Scientist: How does a small helical binder grip a surface that mixes aromatic rings and hydrophobic patches with exposed arginines and lysines? That is the problem at this site on a Hint domain-containing protein from Hoeflea marina.

The target sequence is MQSWIWAIPQPEGGKPCAHYSHGKVRIEAYEIKEDAPLTVTRPDDIILNIGRRSLKRLDGYRCLPNVIRTPLLDEPLSGIVSRFAGADVQYLPATVEARDGVTTRYRLARPLVHLPCLDPDRSDVSWVVPGESVAMARHIEFRPGCLGDRHFVRDSYTHFTVVSEALKDALLETRDPGLFFIEPENYYPIPF

The starting minibinder, of 64 residues, is LKEFQQFQDRYIDVVAFIKDEDPDETPEEKAANLGERLAILGVKLADFLEALAAYLRAQRRRAQ

Here is the predicted structure of the unmutated complex.
Amino acid sequence: MQSWIWAIPQPEGGKPCAHYSHGKVRIEAYEIKEDAPLTVTRPDDIILNIGRRSLKRLDGYRCLPNVIRTPLLDEPLSGIVSRFAGADVQYLPATVEARDGVTTRYRLARPLVHLPCLDPDRSDVSWVVPGESVAMARHIEFRPGCLGDRHFVRDSYTHFTVVSEALKDALLETRDPGLFFIEPENYYPIPF
Amino acid sequence: LKEFQQFQDRYIDVVAFIKDEDPDETPEEKAANLGERLAILGVKLADFLEALAAYLRAQRRRAQ
């Protein structure tokens, strides 16, 4: 079964991308991505921002692209993820700051299952810790059948969110402009 | 690993800020806002450099 990287869409049309508000939050971005228990009780424990964009720029975006490799979804899209993988997801409340106010209508869908999806023998990567964590990937190949019967996981090497083809197809039926999925082999390096 | 991820997050924040545009901003507004944007970028670069230094010190400790 083909697996897919949940990626950031191409920037045409000025699509919003949420940045992480480092230094202003109790929860650091790396805690969201690591394979460890995390407790979040308030929306201001996690703050993202869309920089100089107004809240109006979020109209029509059920998925808000972001730089922390963790899907940021409104309730309808969260429902689709839960239908396929509800036991494998921790939803985290989050605040998104804009130029003219804030919204809390999005939640982070944090994968609870970490799998070694990337195939180190067929991929071209730079390592932080050889054989464990990737610093940068120039070319990604996934192990065949790496998801097994799961639909929504985090790659333990790169921390990308990885989804099954069935979940990808169900999400894409919504035609949400914030959604973008790429085959691992077609991944091209971006800083986030 | 923690220090690397903190460094990577600050690197991403810098790159994302440089690439971030407001499609509603006119060229005149962009020019008027340049000073503020450069100040913000300066703070982000300082954060990045501090995180990079912390990572390099952590890597040196592991090599010992």

Colleague: Its first helix lies against target residues including Tyr30, Val67 and Val128, while the following loop meets the target's Arg52, Arg53 and Arg57. All structures and binding changes here are computed, with none checked by experiment.

Scientist: The first step pairs proline 23 to glutamate with arginine 37 to valine. The loop proline rests on target Arg57, and the arginine, in the second helix, sits against the like-charged target Arg52. What happens?

Colleague: Predicted affinity decreases sharply, so the starting design remains the current lead. No reliable bound arrangement emerges. Losing proline's rigidity may matter, but the two effects cannot be separated.

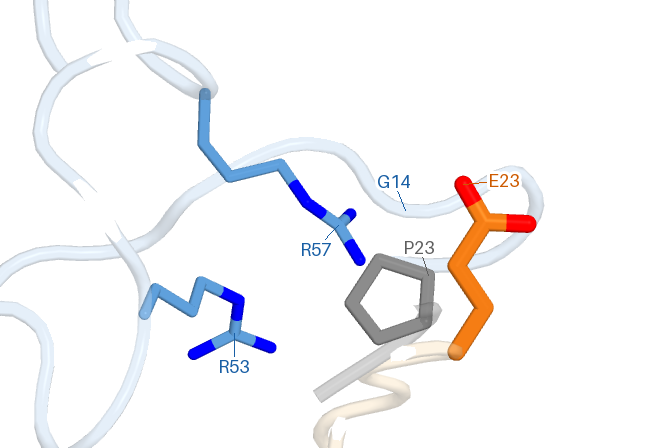
Proline 23 to glutamate is shown near target Gly14, Arg53 and Arg57, with the old side chain gray, the new one orange and target residues blue. Dashes in these pictures mark polar contacts in a single prediction; the discussion ignores those that don't recur across predictions.

Scientist: In the first helix, binder Asp9 touches target His22 and forms a salt bridge with Lys33. What about aspartate 9 to tyrosine?

Colleague: Computed binding is about level, and aspartate stays. Tyrosine keeps the His22 contact, adds target Ala29, Val67 and Ile68, and hydrogen-bonds to Lys33. Those gains may be offset by losing the salt bridge and the contacts of binder Tyr11 and Ile12 with target Pro191.

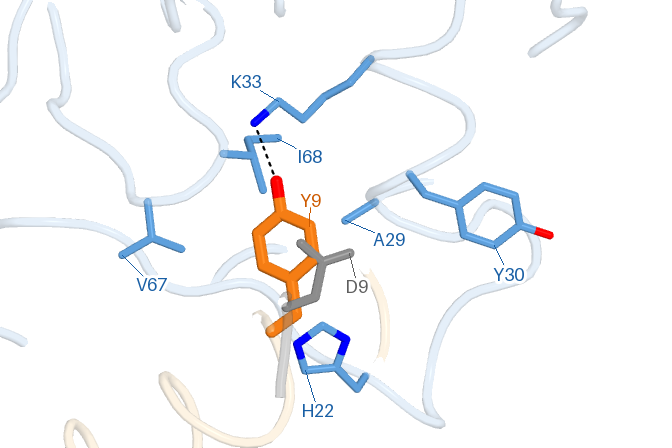
Aspartate 9 to tyrosine appears among target His22, Ala29, Lys33, Val67 and Ile68.

Scientist: Its neighbor Gln8 hydrogen-bonds to the backbone of target Ala135. How does glutamine 8 to aspartate fare?

Colleague: Predicted affinity increases, and this becomes the current lead. The aspartate forms a salt bridge with target Arg69, while binder Lys19 gains contact with target Phe192. A charge pair probably serves this spot better than the neutral hydrogen bond.

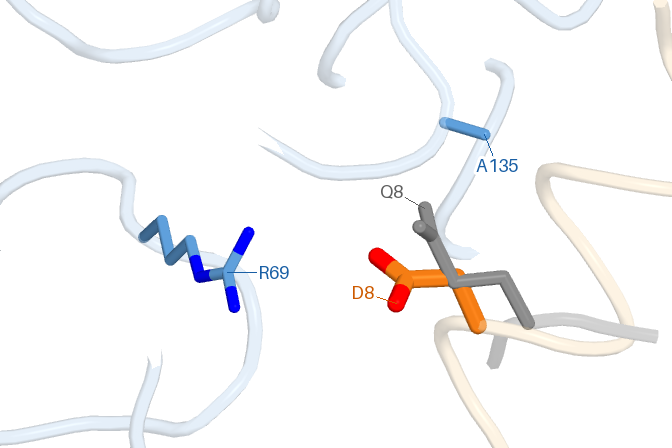
Glutamine 8 to aspartate is shown with target Arg69 and Ala135.

Scientist: With Asp8 carried forward, what about glutamine 5 to phenylalanine? That first-helix glutamine lies against target Tyr30.

Colleague: It gives a much poorer predicted binder and is dropped. The ring finds no lasting partner. Binder Gln6 and Asp9 also lose contacts with target Tyr30, and binder Arg10 loses its salt bridge to target Glu28. A bulky, nonpolar ring seems to unsettle this polar stretch.

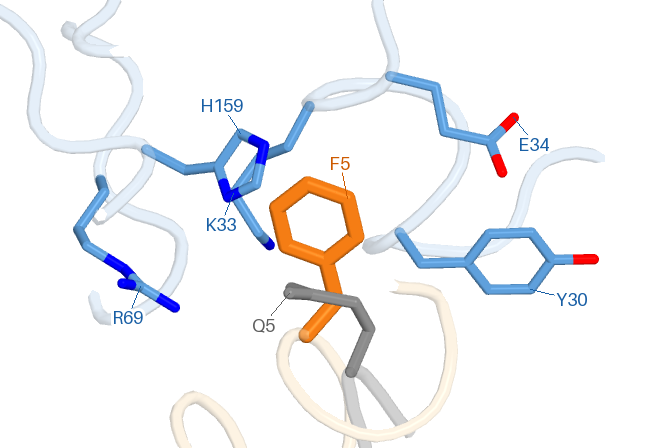
Glutamine 5 to phenylalanine appears near target Tyr30, Lys33 and His159.

Scientist: Suppose glutamine 5 to lysine comes with lysine 19 to leucine. The glutamine meets target Tyr30, and Lys19, at the end of the binder's first helix, touches target Pro11 and Phe192.

Colleague: Computed binding goes down steeply, and neither is kept. The binder's placement is too uncertain to assign contacts. A positive charge near target Lys33 could be unfavorable, though this step alone cannot establish that.

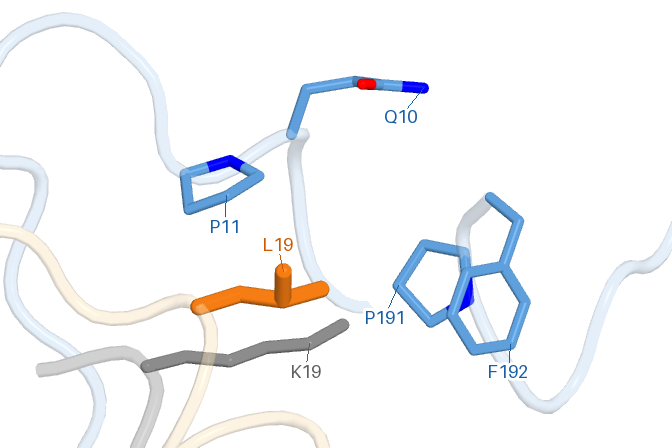
Lysine 19 to leucine is shown beside target Gln10, Pro11, Pro191 and Phe192.

Scientist: And glutamine 5 to histidine, again beside target Tyr30, with glutamate 25 to leucine? That loop glutamate only grazes target Arg52.

Colleague: The pair makes a far poorer predicted binder, leaving the lead unchanged. Histidine sits against target Tyr30 and His159, leucine has no consistent partner, and binder Val15 loses target Phe192. Either a ring at position 5 or a less acidic loop could be responsible.

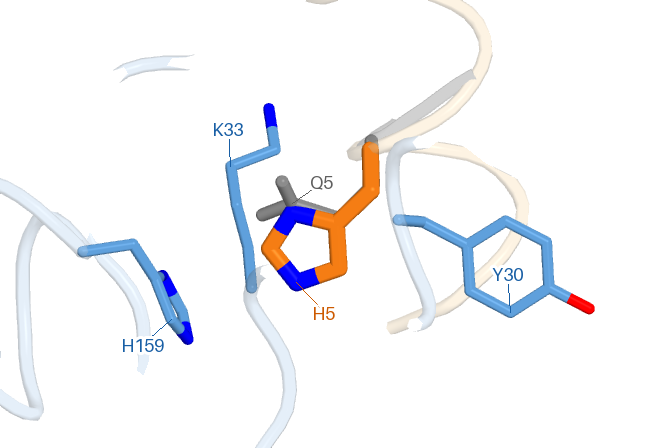
Glutamine 5 to histidine appears with target Tyr30, Lys33 and His159.

Scientist: Another step combines glutamate 21 to alanine with arginine 37 to methionine. The loop glutamate makes a backbone hydrogen bond to target Arg53, while the arginine has no stable target contact in the current lead.

Colleague: Predicted affinity decreases greatly, so both are discarded. Yet the backbone bond survives, methionine meets target Arg52, and binder Asp22 gains a salt bridge with target Arg57. The contacts do not explain this loss.

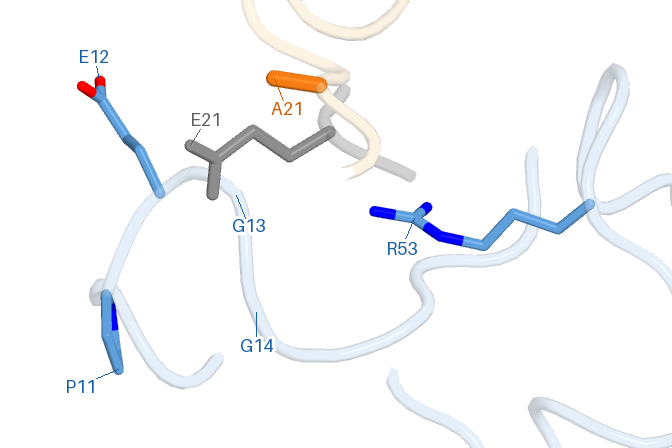
Glutamate 21 to alanine is shown near target Pro11, Gly14 and Arg53.

Scientist: What does glutamine 5 to glutamate do to the position facing target Tyr30?

Colleague: Computed binding stays about the same, and the lead keeps glutamine. Glutamate holds onto target Tyr30, hydrogen-bonds to His159 and forms a salt bridge with Lys33, although binder Val15 loses target Phe192. Its glutamine-like shape and polarity probably explain why it is tolerated.

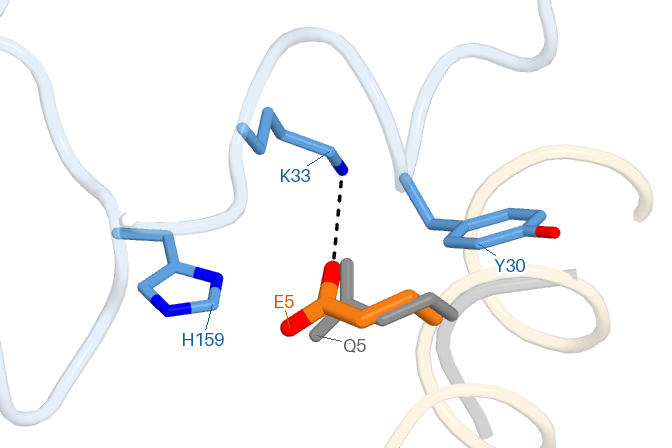
Glutamine 5 to glutamate appears beside target Tyr30, Lys33 and His159.

Scientist: At the binder's amino terminus, Leu1 leans on target Val128. What follows from leucine 1 to isoleucine?

Colleague: Predicted affinity decreases, so leucine remains. Isoleucine meets target Val129 and Ser133 instead, and binder Val15 again loses target Phe192. Branching closer to the backbone may spoil the fit against Val128.

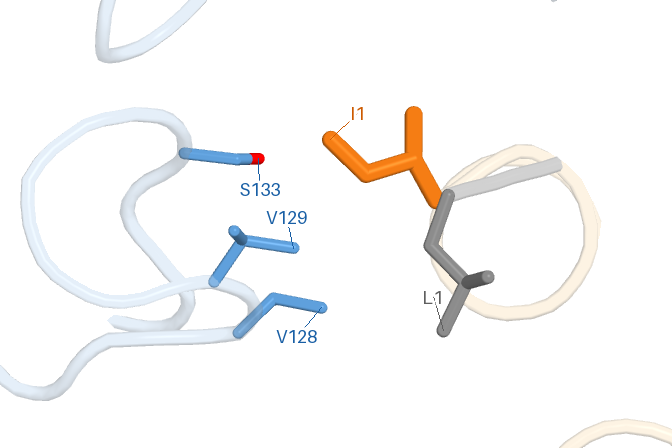
Leucine 1 to isoleucine is shown with target Val128, Val129 and Ser133.

Scientist: Near the end of the second helix, binder Arg62 just brushes target Val129. How about arginine 62 to lysine?

Colleague: That is a poorer predicted binder, and arginine stays. Lysine makes no persistent target contact. Arginine's longer reach might help, but such a faint contact is a thin explanation.

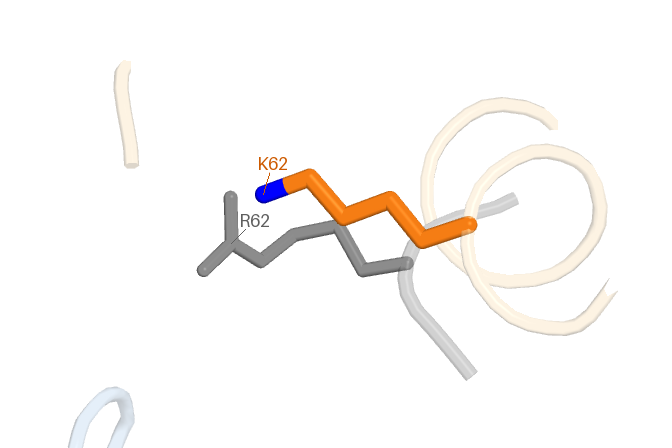
Arginine 62 to lysine is shown with the old binder overlaid on the new pose and no target residue near enough to draw.

Scientist: What about lysine 19 to leucine by itself, where the lysine touches target Pro11 and Phe192?

Colleague: Computed binding goes down, and the lead stands. Leucine holds neither partner. Binder Ala16 gains target His19 and binder Asp22 pairs with target Arg99, but binder Asp8, Asp13 and Val15 lose their respective links to target Arg69, His19 and Phe192. Lysine's long chain may help seat the helix. The decline is smaller than when glutamine 5 to lysine accompanies it, suggesting that replacement does harm too.

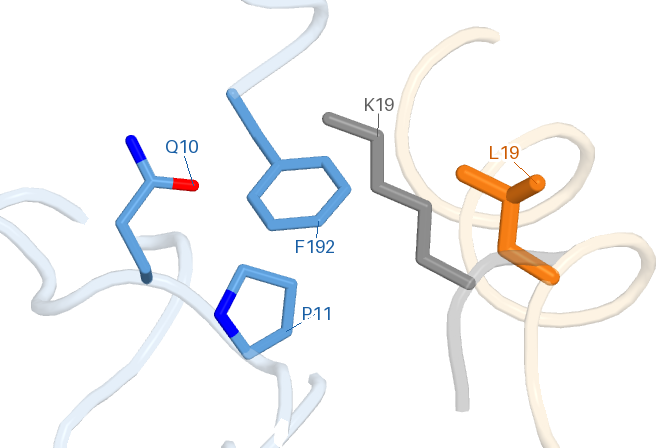
Lysine 19 to leucine appears near target Gln10, Pro11 and Phe192.

Scientist: In the current lead's loop, Pro23 contacts target Gly14 and Arg57. What comes of proline 23 to tyrosine?

Colleague: Predicted affinity decreases, and proline is retained. Tyrosine lies against target Gly13 and Gly14 but leaves Arg57. Proline may hold the loop in a useful shape, which would also fit the earlier paired step with glutamate here.

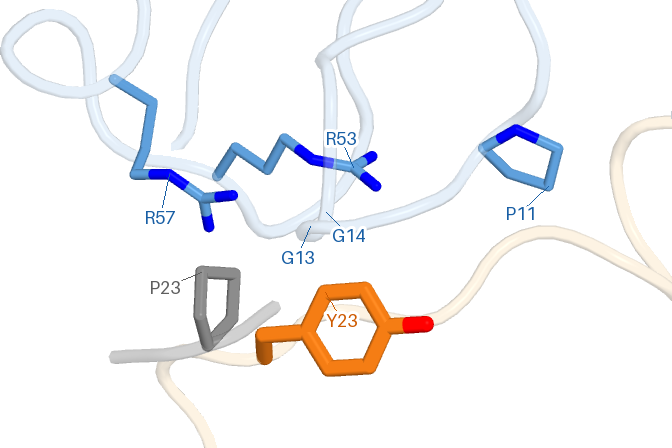
Proline 23 to tyrosine is shown beside target Gly13, Gly14 and Arg57.

Scientist: Consider phenylalanine 4 to isoleucine with aspartate 24 to glutamate. The first-helix ring covers target Val128 and Ala135, and the loop aspartate scarcely reaches target Arg57.

Colleague: Computed binding goes down a long way, and neither carries forward. Isoleucine keeps only Val128, while both the new glutamate and binder Asp22 form salt bridges with Arg57. Reduced hydrophobic coverage is a plausible cause, though neither replacement is isolated.

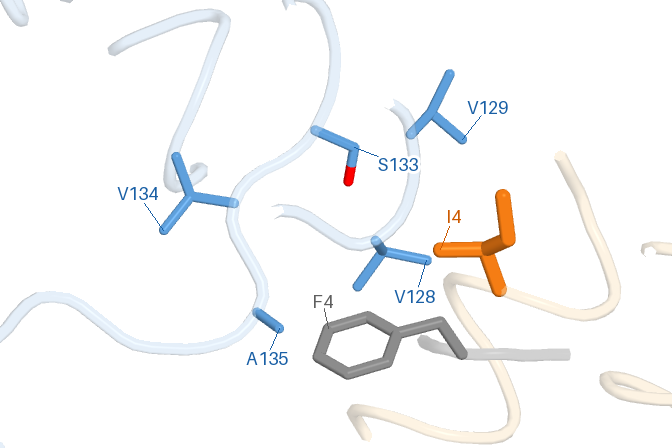
Phenylalanine 4 to isoleucine appears among target Val128, Val134 and Ala135.

Scientist: What about lysine 2 to tryptophan with tyrosine 55 to asparagine? The lysine, in the first helix, rests on target Tyr30, and the tyrosine, in the second, skims target Val128.

Colleague: The result is a much poorer predicted binder, so the lead holds. Neither new side chain settles on the target. Binder Gln6 loses target Tyr30, and binder Asp8 loses its salt bridge to target Arg69. Either replacement might shift how the first helix sits.

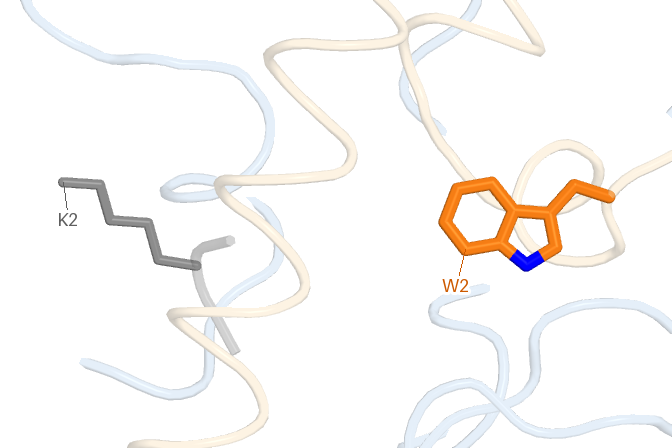
Lysine 2 to tryptophan is shown with the old binder superimposed on the new pose and no target residue within drawing range.

Scientist: And glutamine 6 to asparagine with isoleucine 12 to valine? Both are in the first helix, the glutamine against target Tyr30 and the isoleucine against target Val67, Arg69 and Pro191.

Colleague: Computed binding goes up, and both join the current lead. Asparagine hydrogen-bonds to the backbone of target Ala29 and Tyr30, while valine keeps Val67 and Arg69. Binder Asp9 and Arg10 now engage target Tyr20, giving up their respective links to the target's Tyr30 backbone and Glu28. Shorter side chains may let the helix settle more snugly, but the credit belongs to the pair.

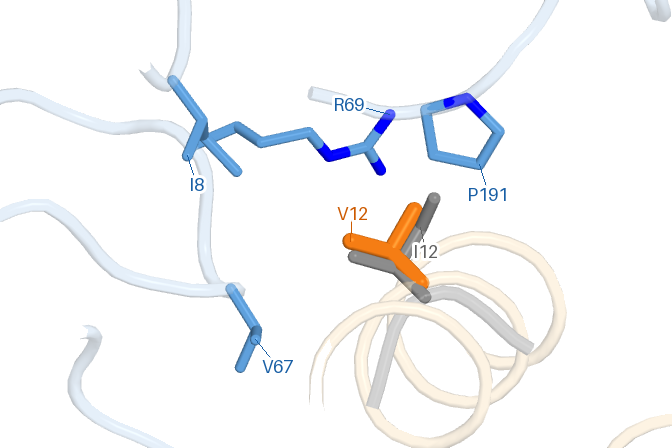
Isoleucine 12 to valine appears with target Ile8, Val67, Arg69 and Pro191.

Scientist: Which design is best overall?

Colleague: The one combining glutamine 8 to aspartate, glutamine 6 to asparagine and isoleucine 12 to valine. It is a far better predicted binder than the start, with a confidently modeled interface.

Its sequence is LKEFQNFDDRYVDVVAFIKDEDPDETPEEKAANLGERLAILGVKLADFLEALAAYLRAQRRRAQ

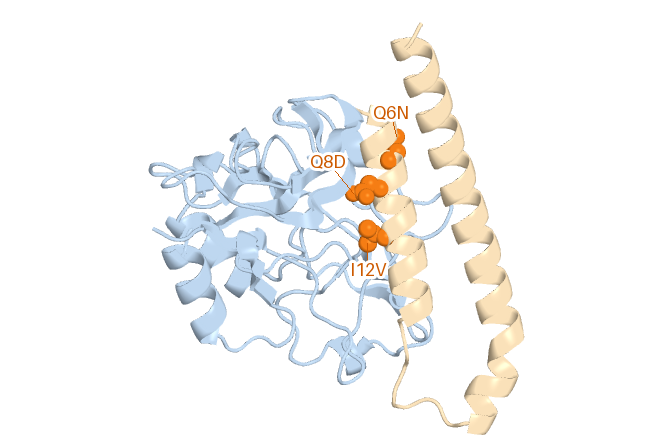
The final complex shows the target in pale blue and the binder in pale orange, with side chains that differ from the start as orange spheres.

Scientist: So what does this target want from a binder?

Colleague: The predictions favor a first helix with hydrophobic Leu1 and Phe4 against target Val128, followed by compact side chains. Binder Asp8 and Asp9 supply negative charge for target Arg69 and Lys33. Binder Asn6 and Val12, favored together, offer hydrogen bonds to the target's backbone and a small hydrophobic contact with its Val67. Binder position 5 suits a flexible, polar glutamine or glutamate.

Farther along, the predictions favor keeping the binder's Lys19, Pro23 and Arg62, with loop residues Asp20 and Asp24 facing target Arg53 and Arg57. They disfavor phenylalanine at position 5 and, less certainly, histidine or lysine there. They also caution against adding bulk or salt bridges for their own sake, since several designs gain contacts without gaining predicted affinity.